Substitutions in an antibody Fv modelled against a WXG100 family protein

The starting design was an antibody Fv placed against a helical surface of its target, a WXG100 family type VII secretion protein from Acetobacteraceae, or possibly one domain of it. All structures and binding outcomes here are a computer model's predictions, not measurements.

Target sequence: MTVDDQAIVQEQLRQALDAFQKLQTLVLDAHRRLKGLPPAQVEAFWNGQGRRIDATLRSSAMQVEAAFKAFSATGQVASAKDRHLVTEARRYLAEGP

Starting design: VH: EVQLVESGGGLVKPGGSLKLSCAASGFTISDDDMSWVRQTPEKRLELVAHINSDGSSKYYPDTVKGRFTISRDNAKNTLYLQMSSLKSEDTAMYYCTRETLTIYYMVYWGQGTTLTVSS VL: DIVMTQSHKFMSTSVGDRVSITCKASQDVLFFLAWYQQRPGQSPKLLIYSLFLRATGVPDRFTGSGSGTDFTFTISSVQAEDLAVYYCQQDFGGQRTFGGGTKLEIK

Structure prediction before any mutation:
Amino acid sequence: MTVDDQAIVQEQLRQALDAFQKLQTLVLDAHRRLKGLPPAQVEAFWNGQGRRIDATLRSSAMQVEAAFKAFSATGQVASAKDRHLVTEARRYLAEGP
Amino acid sequence: EVQLVESGGGLVKPGGSLKLSCAASGFTISDDDMSWVRQTPEKRLELVAHINSDGSSKYYPDTVKGRFTISRDNAKNTLYLQMSSLKSEDTAMYYCTRETLTIYYMVYWGQGTTLTVSS
Amino acid sequence: DIVMTQSHKFMSTSVGDRVSITCKASQDVLFFLAWYQQRPGQSPKLLIYSLFLRATGVPDRFTGSGSGTDFTFTISSVQAEDLAVYYCQQDFGGQRTFGGGTKLEIK
């Protein structure tokens, strides 16, 4: 394992974690912004868009898992913050849709 | 690899009808939502029809609603657009597009087929 | 209908420059926004989806940002091959509407 290979894998993990965390934030923000709408409109939104949001989050969580496996294979140790996010992604994948 | 090939475009008079086809290869369309998007001579893009993977849900904008019908034959791996009551403003390049299970946006586009509606 | 407005039809830039293309939605579309690139003589290509996610194989010099109604597409260091028309597209509630496009010219 070269220094360049370690840097590539570390950057891939950073990007995957950043994307997953950013998506979680956007989904929470969407819930907040929808809360002020009539219940029927909120229900219609989630019936139409909930599957897309789940697919996007699941795809991002899968990318975190793949990047973390590659990172761990180099012998590098992730920070506590990064390990927490990996645990969040893994839990999302384990619980299914 | 993954290809979408449109066909059936041509020159049609106002009020006429035409059916476009989109042959898919390198993947099976049965899992994917599909769409027809047109690009006008002014380079504006407009979705004209959307169909979900099993054909149970279809969407058309008001500009073509009642005149255009999207359909799919998953066994033939082919998407169709039946157009009737054609108007000059329907003149455009028509693209077949594919959304994937993980990205619900138009990831794959065909090369397009040209429809000209002119008297 | 949700109208997507790209206020600049044309923008001129040089190789190596940072450029930003804007897009405004007529109502809140949350994060359901995409950016497409169309090079001369080619079909549109998806670059950015869900506000900021890059499609497979898209270089990291392409980024998307914004919120609600105001969105920005940025190329951090323009390359010659970035000569294209760029379209935003919203997909809130299943209605899919495109901006009018912004042509990026490389001088």

HC and LC mark the binder's heavy and light chains, each numbered sequentially from its first residue. The light chain supplied most of the contacts. In CDR-L1, LC L30, F31 and F32 covered a largely hydrophobic patch including target L26, V27, A30, F45 and I53, while LC D28 formed a salt bridge with target R33. In CDR-L2, LC L51, F52 and L53 lay along the helix running from target A19 to L26. In CDR-L3, LC F92 met target F45, and LC D91 paired with target R52, which also lay near the like-charged LC R96. From CDR-H3, HC Y104 hydrogen-bonded to target R51 and rested against target R52 and A55.

Step 1. LC D91Y replaced the aspartate that held target R52 through a salt bridge, a backbone hydrogen bond and close packing. Predicted affinity was much lower, and the starting design was kept. The tyrosine lost R52 and only grazed target Q49, although LC F92 gained a backbone hydrogen bond to that glutamine. The new bond probably could not make up for losing hold of the arginine.

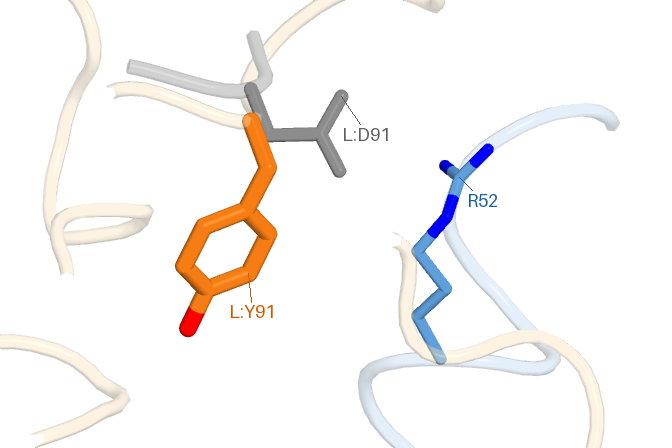
LC D91Y near target R52, with the old side chain in gray, the new one in orange and target residues in blue. Throughout, dashed lines are the polar contacts of just the one model drawn; a bond that most other predictions lack is treated as absent in the text.

Step 2. LC F92R put arginine in place of a phenylalanine that leaned on target F45. Predicted affinity was about the same, and the substitution was not carried forward. The arginine still lay against F45. Its long aliphatic stem and flat, cationic tip can both suit an aromatic face, which may be why it could stand in for a ring.

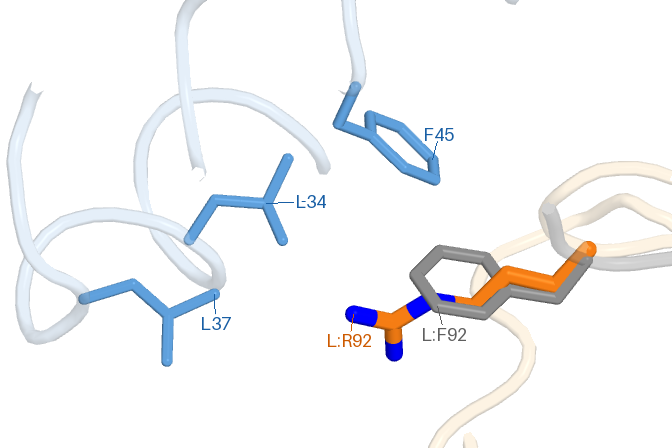
LC F92R with target L34, L37 and F45.

Step 3. LC L30F enlarged the leucine nestled among target A30, R33 and F45. This was predicted to weaken binding greatly and was dropped. The phenylalanine kept A30 and R33 but no longer reached F45. A broad, rigid ring probably fitted this spot less well than the branched leucine, although both are hydrophobic.

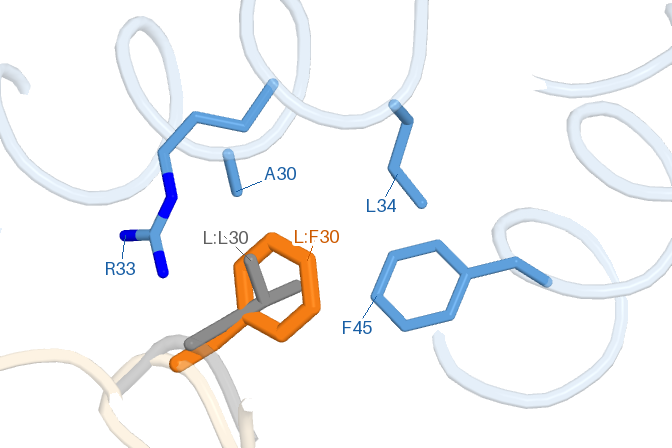
LC L30F with target A30, R33, L34 and F45.

Step 4. HC D33Y changed a CDR-H1 aspartate that had no consistent contact with the target. By the model, the variant was about as likely to bind as the starting design, which stayed in place. The tyrosine merely brushed target R51, apparently too lightly to matter.

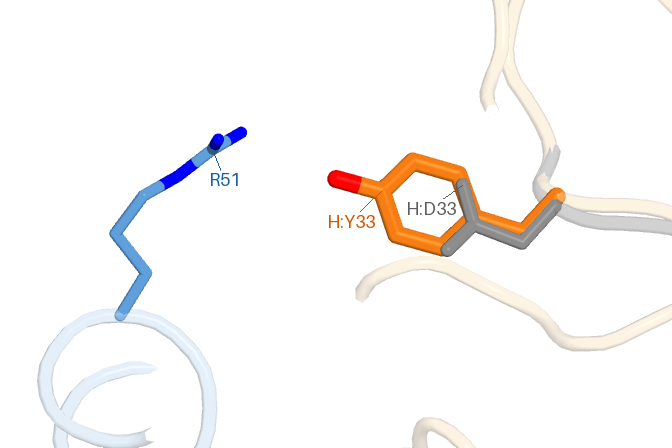
HC D33Y beside target R51.

Step 5. LC D91F again removed the aspartate paired with target R52, this time for phenylalanine. Predicted binding was essentially unchanged, and the aspartate was retained. The salt bridge was gone, but the ring stayed against R52, and both LC F91 and LC F92 made backbone hydrogen bonds to target Q49. This suggests that packing and backbone bonds could replace the charge pair. The tyrosine of step 1 differed only by a hydroxyl, yet had lost touch with the arginine.

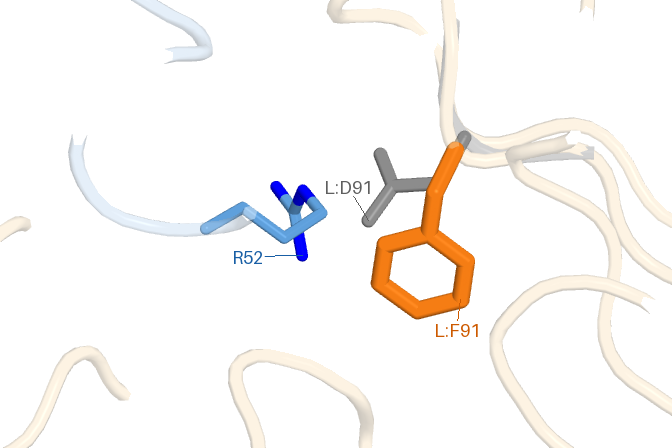
LC D91F beside target R52.

Step 6. LC F32L shrank a CDR-L1 side chain that touched target F45 and I53. The substitution was predicted to strengthen binding, and this variant became the best design so far. The leucine kept F45 but gave up I53, so added contact did not explain the gain. A smaller, more adaptable side chain may have let the loop settle more comfortably on the target.

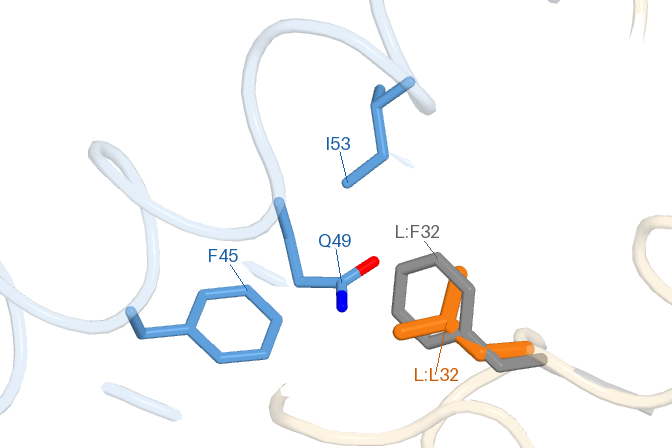
LC F32L with target F45, Q49 and I53.

Step 7. LC G93E, made on the design carrying LC F32L, added an acidic side chain where glycine had only skimmed target F45 and Q49. Predicted affinity stayed roughly level, and the glycine was kept. The glutamate had only faint contact with Q49, so it probably found no useful partner. Elsewhere, HC D33 formed a salt bridge with target R51 and LC L32 reached target I53, with no net benefit.

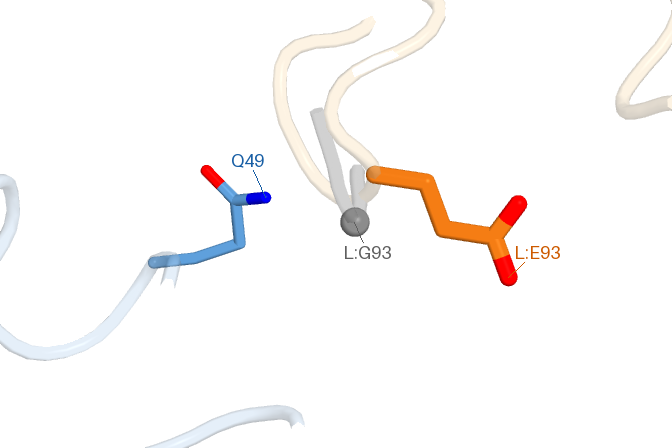
LC G93E beside target Q49.

Step 8. LC L30F was tried on the best design so far, where the leucine touched target A30, R33, L34 and F45. The variant was less likely to bind, by the model, and was set aside. The ring kept all those partners, but LC L32 lost its contact with target F45. Both times, then, phenylalanine here cost CDR-L1 a contact with F45, which suggests that the extra bulk disturbed the loop's fit.

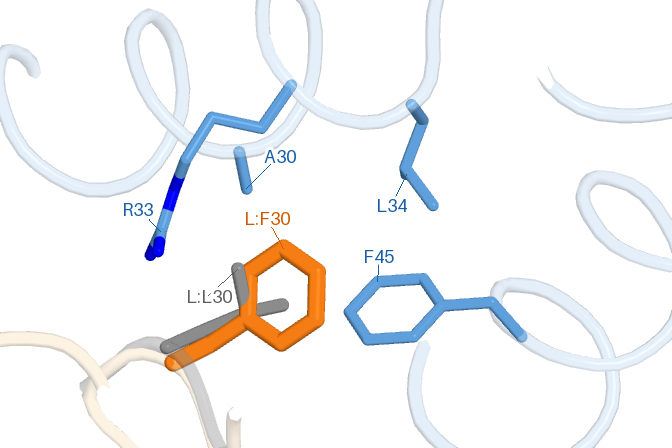
LC L30F with target A30, R33, L34 and F45.

Step 9. LC D28W exchanged the aspartate salt-bridged to target R33 for tryptophan. It was predicted to impair binding severely and was not kept. The indole lay against target A30, R33 and F45, the very residues that LC L30 now lost. That leucine shifted to target I53, and LC F31 picked up target L23 and T56. The tryptophan seems to have both removed a charge pair and displaced a well-seated neighbour, and the two effects could not be separated.

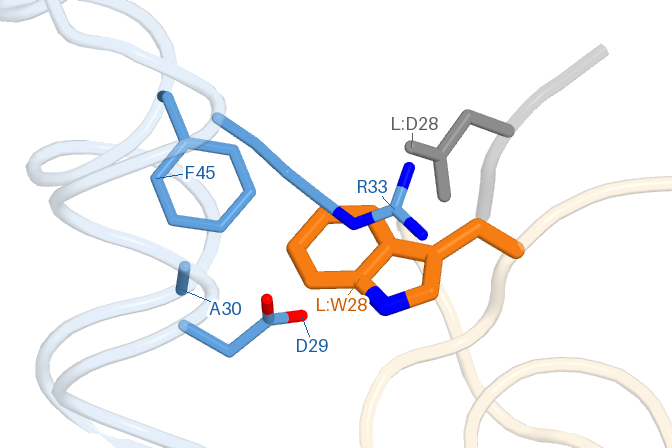
LC D28W with target D29, A30, R33 and F45.

Step 10. LC F92E introduced a negative charge in place of the ring resting on target F45. Predicted affinity fell sharply, so the phenylalanine stayed. The glutamate hardly met F45, and LC D91 lost a backbone hydrogen bond it had been making to target Q49. Since arginine was tolerated in step 2, charge as such was probably not the problem. A shorter, anionic side chain likely made a poor cover for the aromatic face.

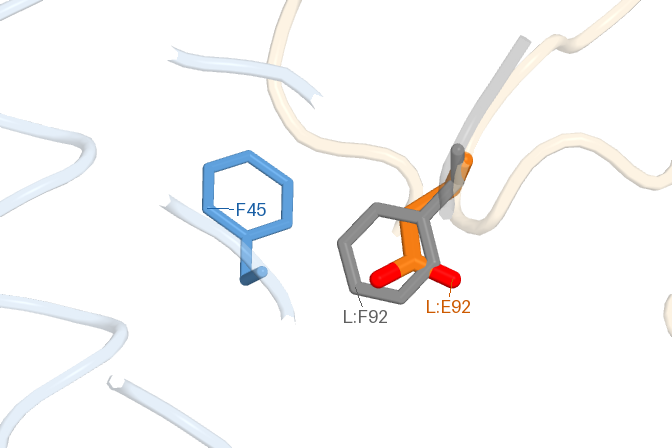
LC F92E beside target F45.

Step 11. LC L32Y placed tyrosine where the leucine from step 6 contacted target F45. By the model, this variant was far less likely to bind, and it was discarded. The tyrosine touched both F45 and target Q49. In addition, HC T102 reached target S59, LC F31 reached target A30, and LC D91 hydrogen-bonded to Q49. These gains did not explain the decline, though it fitted the idea that this position had too little room for a ring.

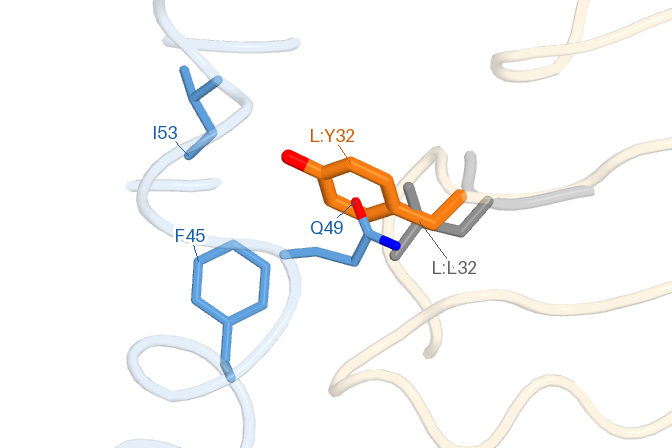
LC L32Y with target F45, Q49 and I53.

Step 12. LC G94N gave a side chain to a CDR-L3 glycine that only grazed target Q49. This was predicted to improve binding, making LC F32L+G94N the best design so far. The asparagine hydrogen-bonded to Q49, a natural pairing of two amides that can each donate and accept. HC D33 gained a salt bridge with target R51, and LC F31 added target L23 and A30. Meanwhile, LC L53 left target L23 and LC D91 lost its backbone bond to Q49. The asparagine's bond is a plausible source of the gain, especially as the same salt bridge had appeared in step 7 without an improvement.

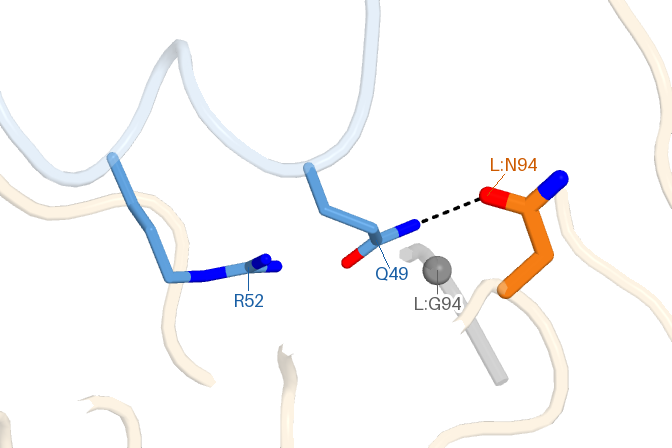
LC G94N with target Q49 and R52.

Step 13. LC D91Y was made on this doubly substituted design, where the aspartate still held target R52 by charge, packing and a backbone hydrogen bond. Predicted affinity was lower, and the substitution was rejected. This time the tyrosine lay against R52 and made a backbone bond to target Q49. However, HC Y104 lost its packing against target R51 and R52 and its backbone bond to R52, while HC E99 met R52 and HC I103 reached target S59 and M62. The tyrosine probably unsettled the arrangement around the arginine, as it had in a different way in step 1.

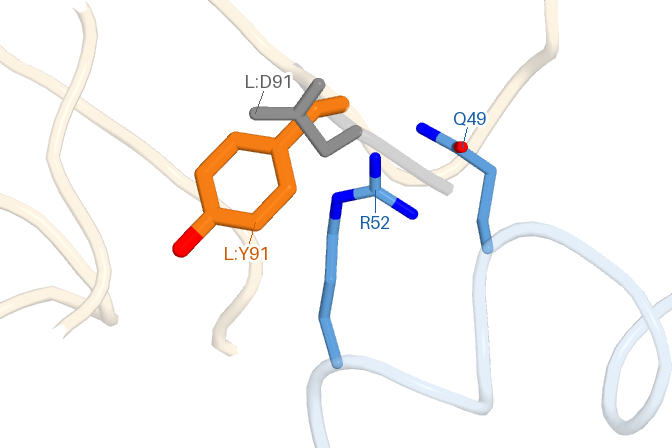
LC D91Y with target Q49 and R52.

Step 14. LC F52Y added a hydroxyl to the CDR-L2 ring lying across target A19, K22, L23 and L26. It was predicted to weaken binding and was not adopted. The tyrosine lost A19, and farther away LC L30 let go of target A30, R33 and L34. New contacts formed from LC F31 and S50 to target T56, along with a hydrogen bond from LC Y49 to target S59. The polar hydroxyl may have suited this mostly nonpolar stretch poorly and shifted the whole light chain.

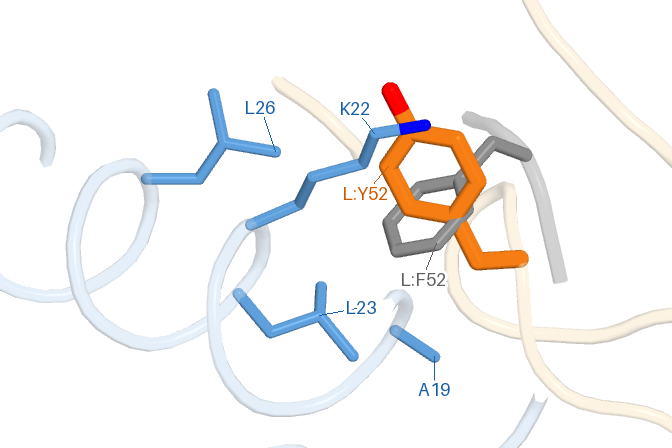
LC F52Y with target A19, K22, L23 and L26.

Step 15. LC L32F restored the original phenylalanine where leucine now touched target F45, R52 and I53. Predicted affinity was far lower, so the leucine remained. The ring contacted F45, I53 and target Q49 but not R52, and LC D91 regained its backbone bond to Q49. HC Y104 lost its backbone bond to R52, LC F31 lost I53, and LC S50 lost a hydrogen bond to target T56. Together with steps 6 and 11, this suggested that a ring here crowded the interface and pushed other contacts out of place.

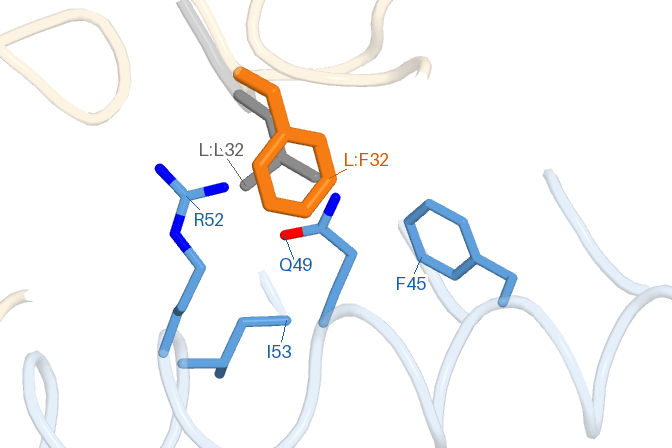
LC L32F with target F45, Q49, R52 and I53.

The best design overall was LC F32L+G94N, which had a confidently modelled interface and was predicted to bind far more strongly than the starting design.

Final design: VH: EVQLVESGGGLVKPGGSLKLSCAASGFTISDDDMSWVRQTPEKRLELVAHINSDGSSKYYPDTVKGRFTISRDNAKNTLYLQMSSLKSEDTAMYYCTRETLTIYYMVYWGQGTTLTVSS VL: DIVMTQSHKFMSTSVGDRVSITCKASQDVLFLLAWYQQRPGQSPKLLIYSLFLRATGVPDRFTGSGSGTDFTFTISSVQAEDLAVYYCQQDFGNQRTFGGGTKLEIK

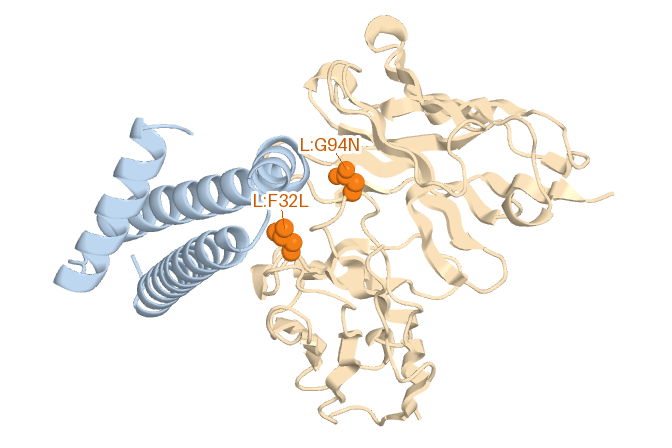
The whole final complex, with the target in pale blue, the binder in pale orange and the side chains that differ from the start as orange spheres.

For this target, the predictions favor a closely fitted hydrophobic core with polar partners around it. Near target F45 and I53, they favor leucine over the aromatic residues tried at LC 30 and LC 32. LC 92 needs a side chain able to cover target F45, such as phenylalanine or arginine. Phenylalanine at LC 52 suits the helix from target A19 to L26. LC F31 and HC Y104 also carried much of the modelled interface, though neither was varied.

Among the polar positions, the predictions favor aspartate at LC 28 facing target R33 and asparagine at LC 94 facing target Q49. Aspartate at LC 91 suits target R52, although phenylalanine was tolerated there. The choices to avoid are rings at LC 30 and LC 32, tryptophan at LC 28, glutamate at LC 92, and tyrosine at LC 52 or LC 91. Larger side chains often brought new contacts while dislodging existing ones, so the predictions favor fit over bulk.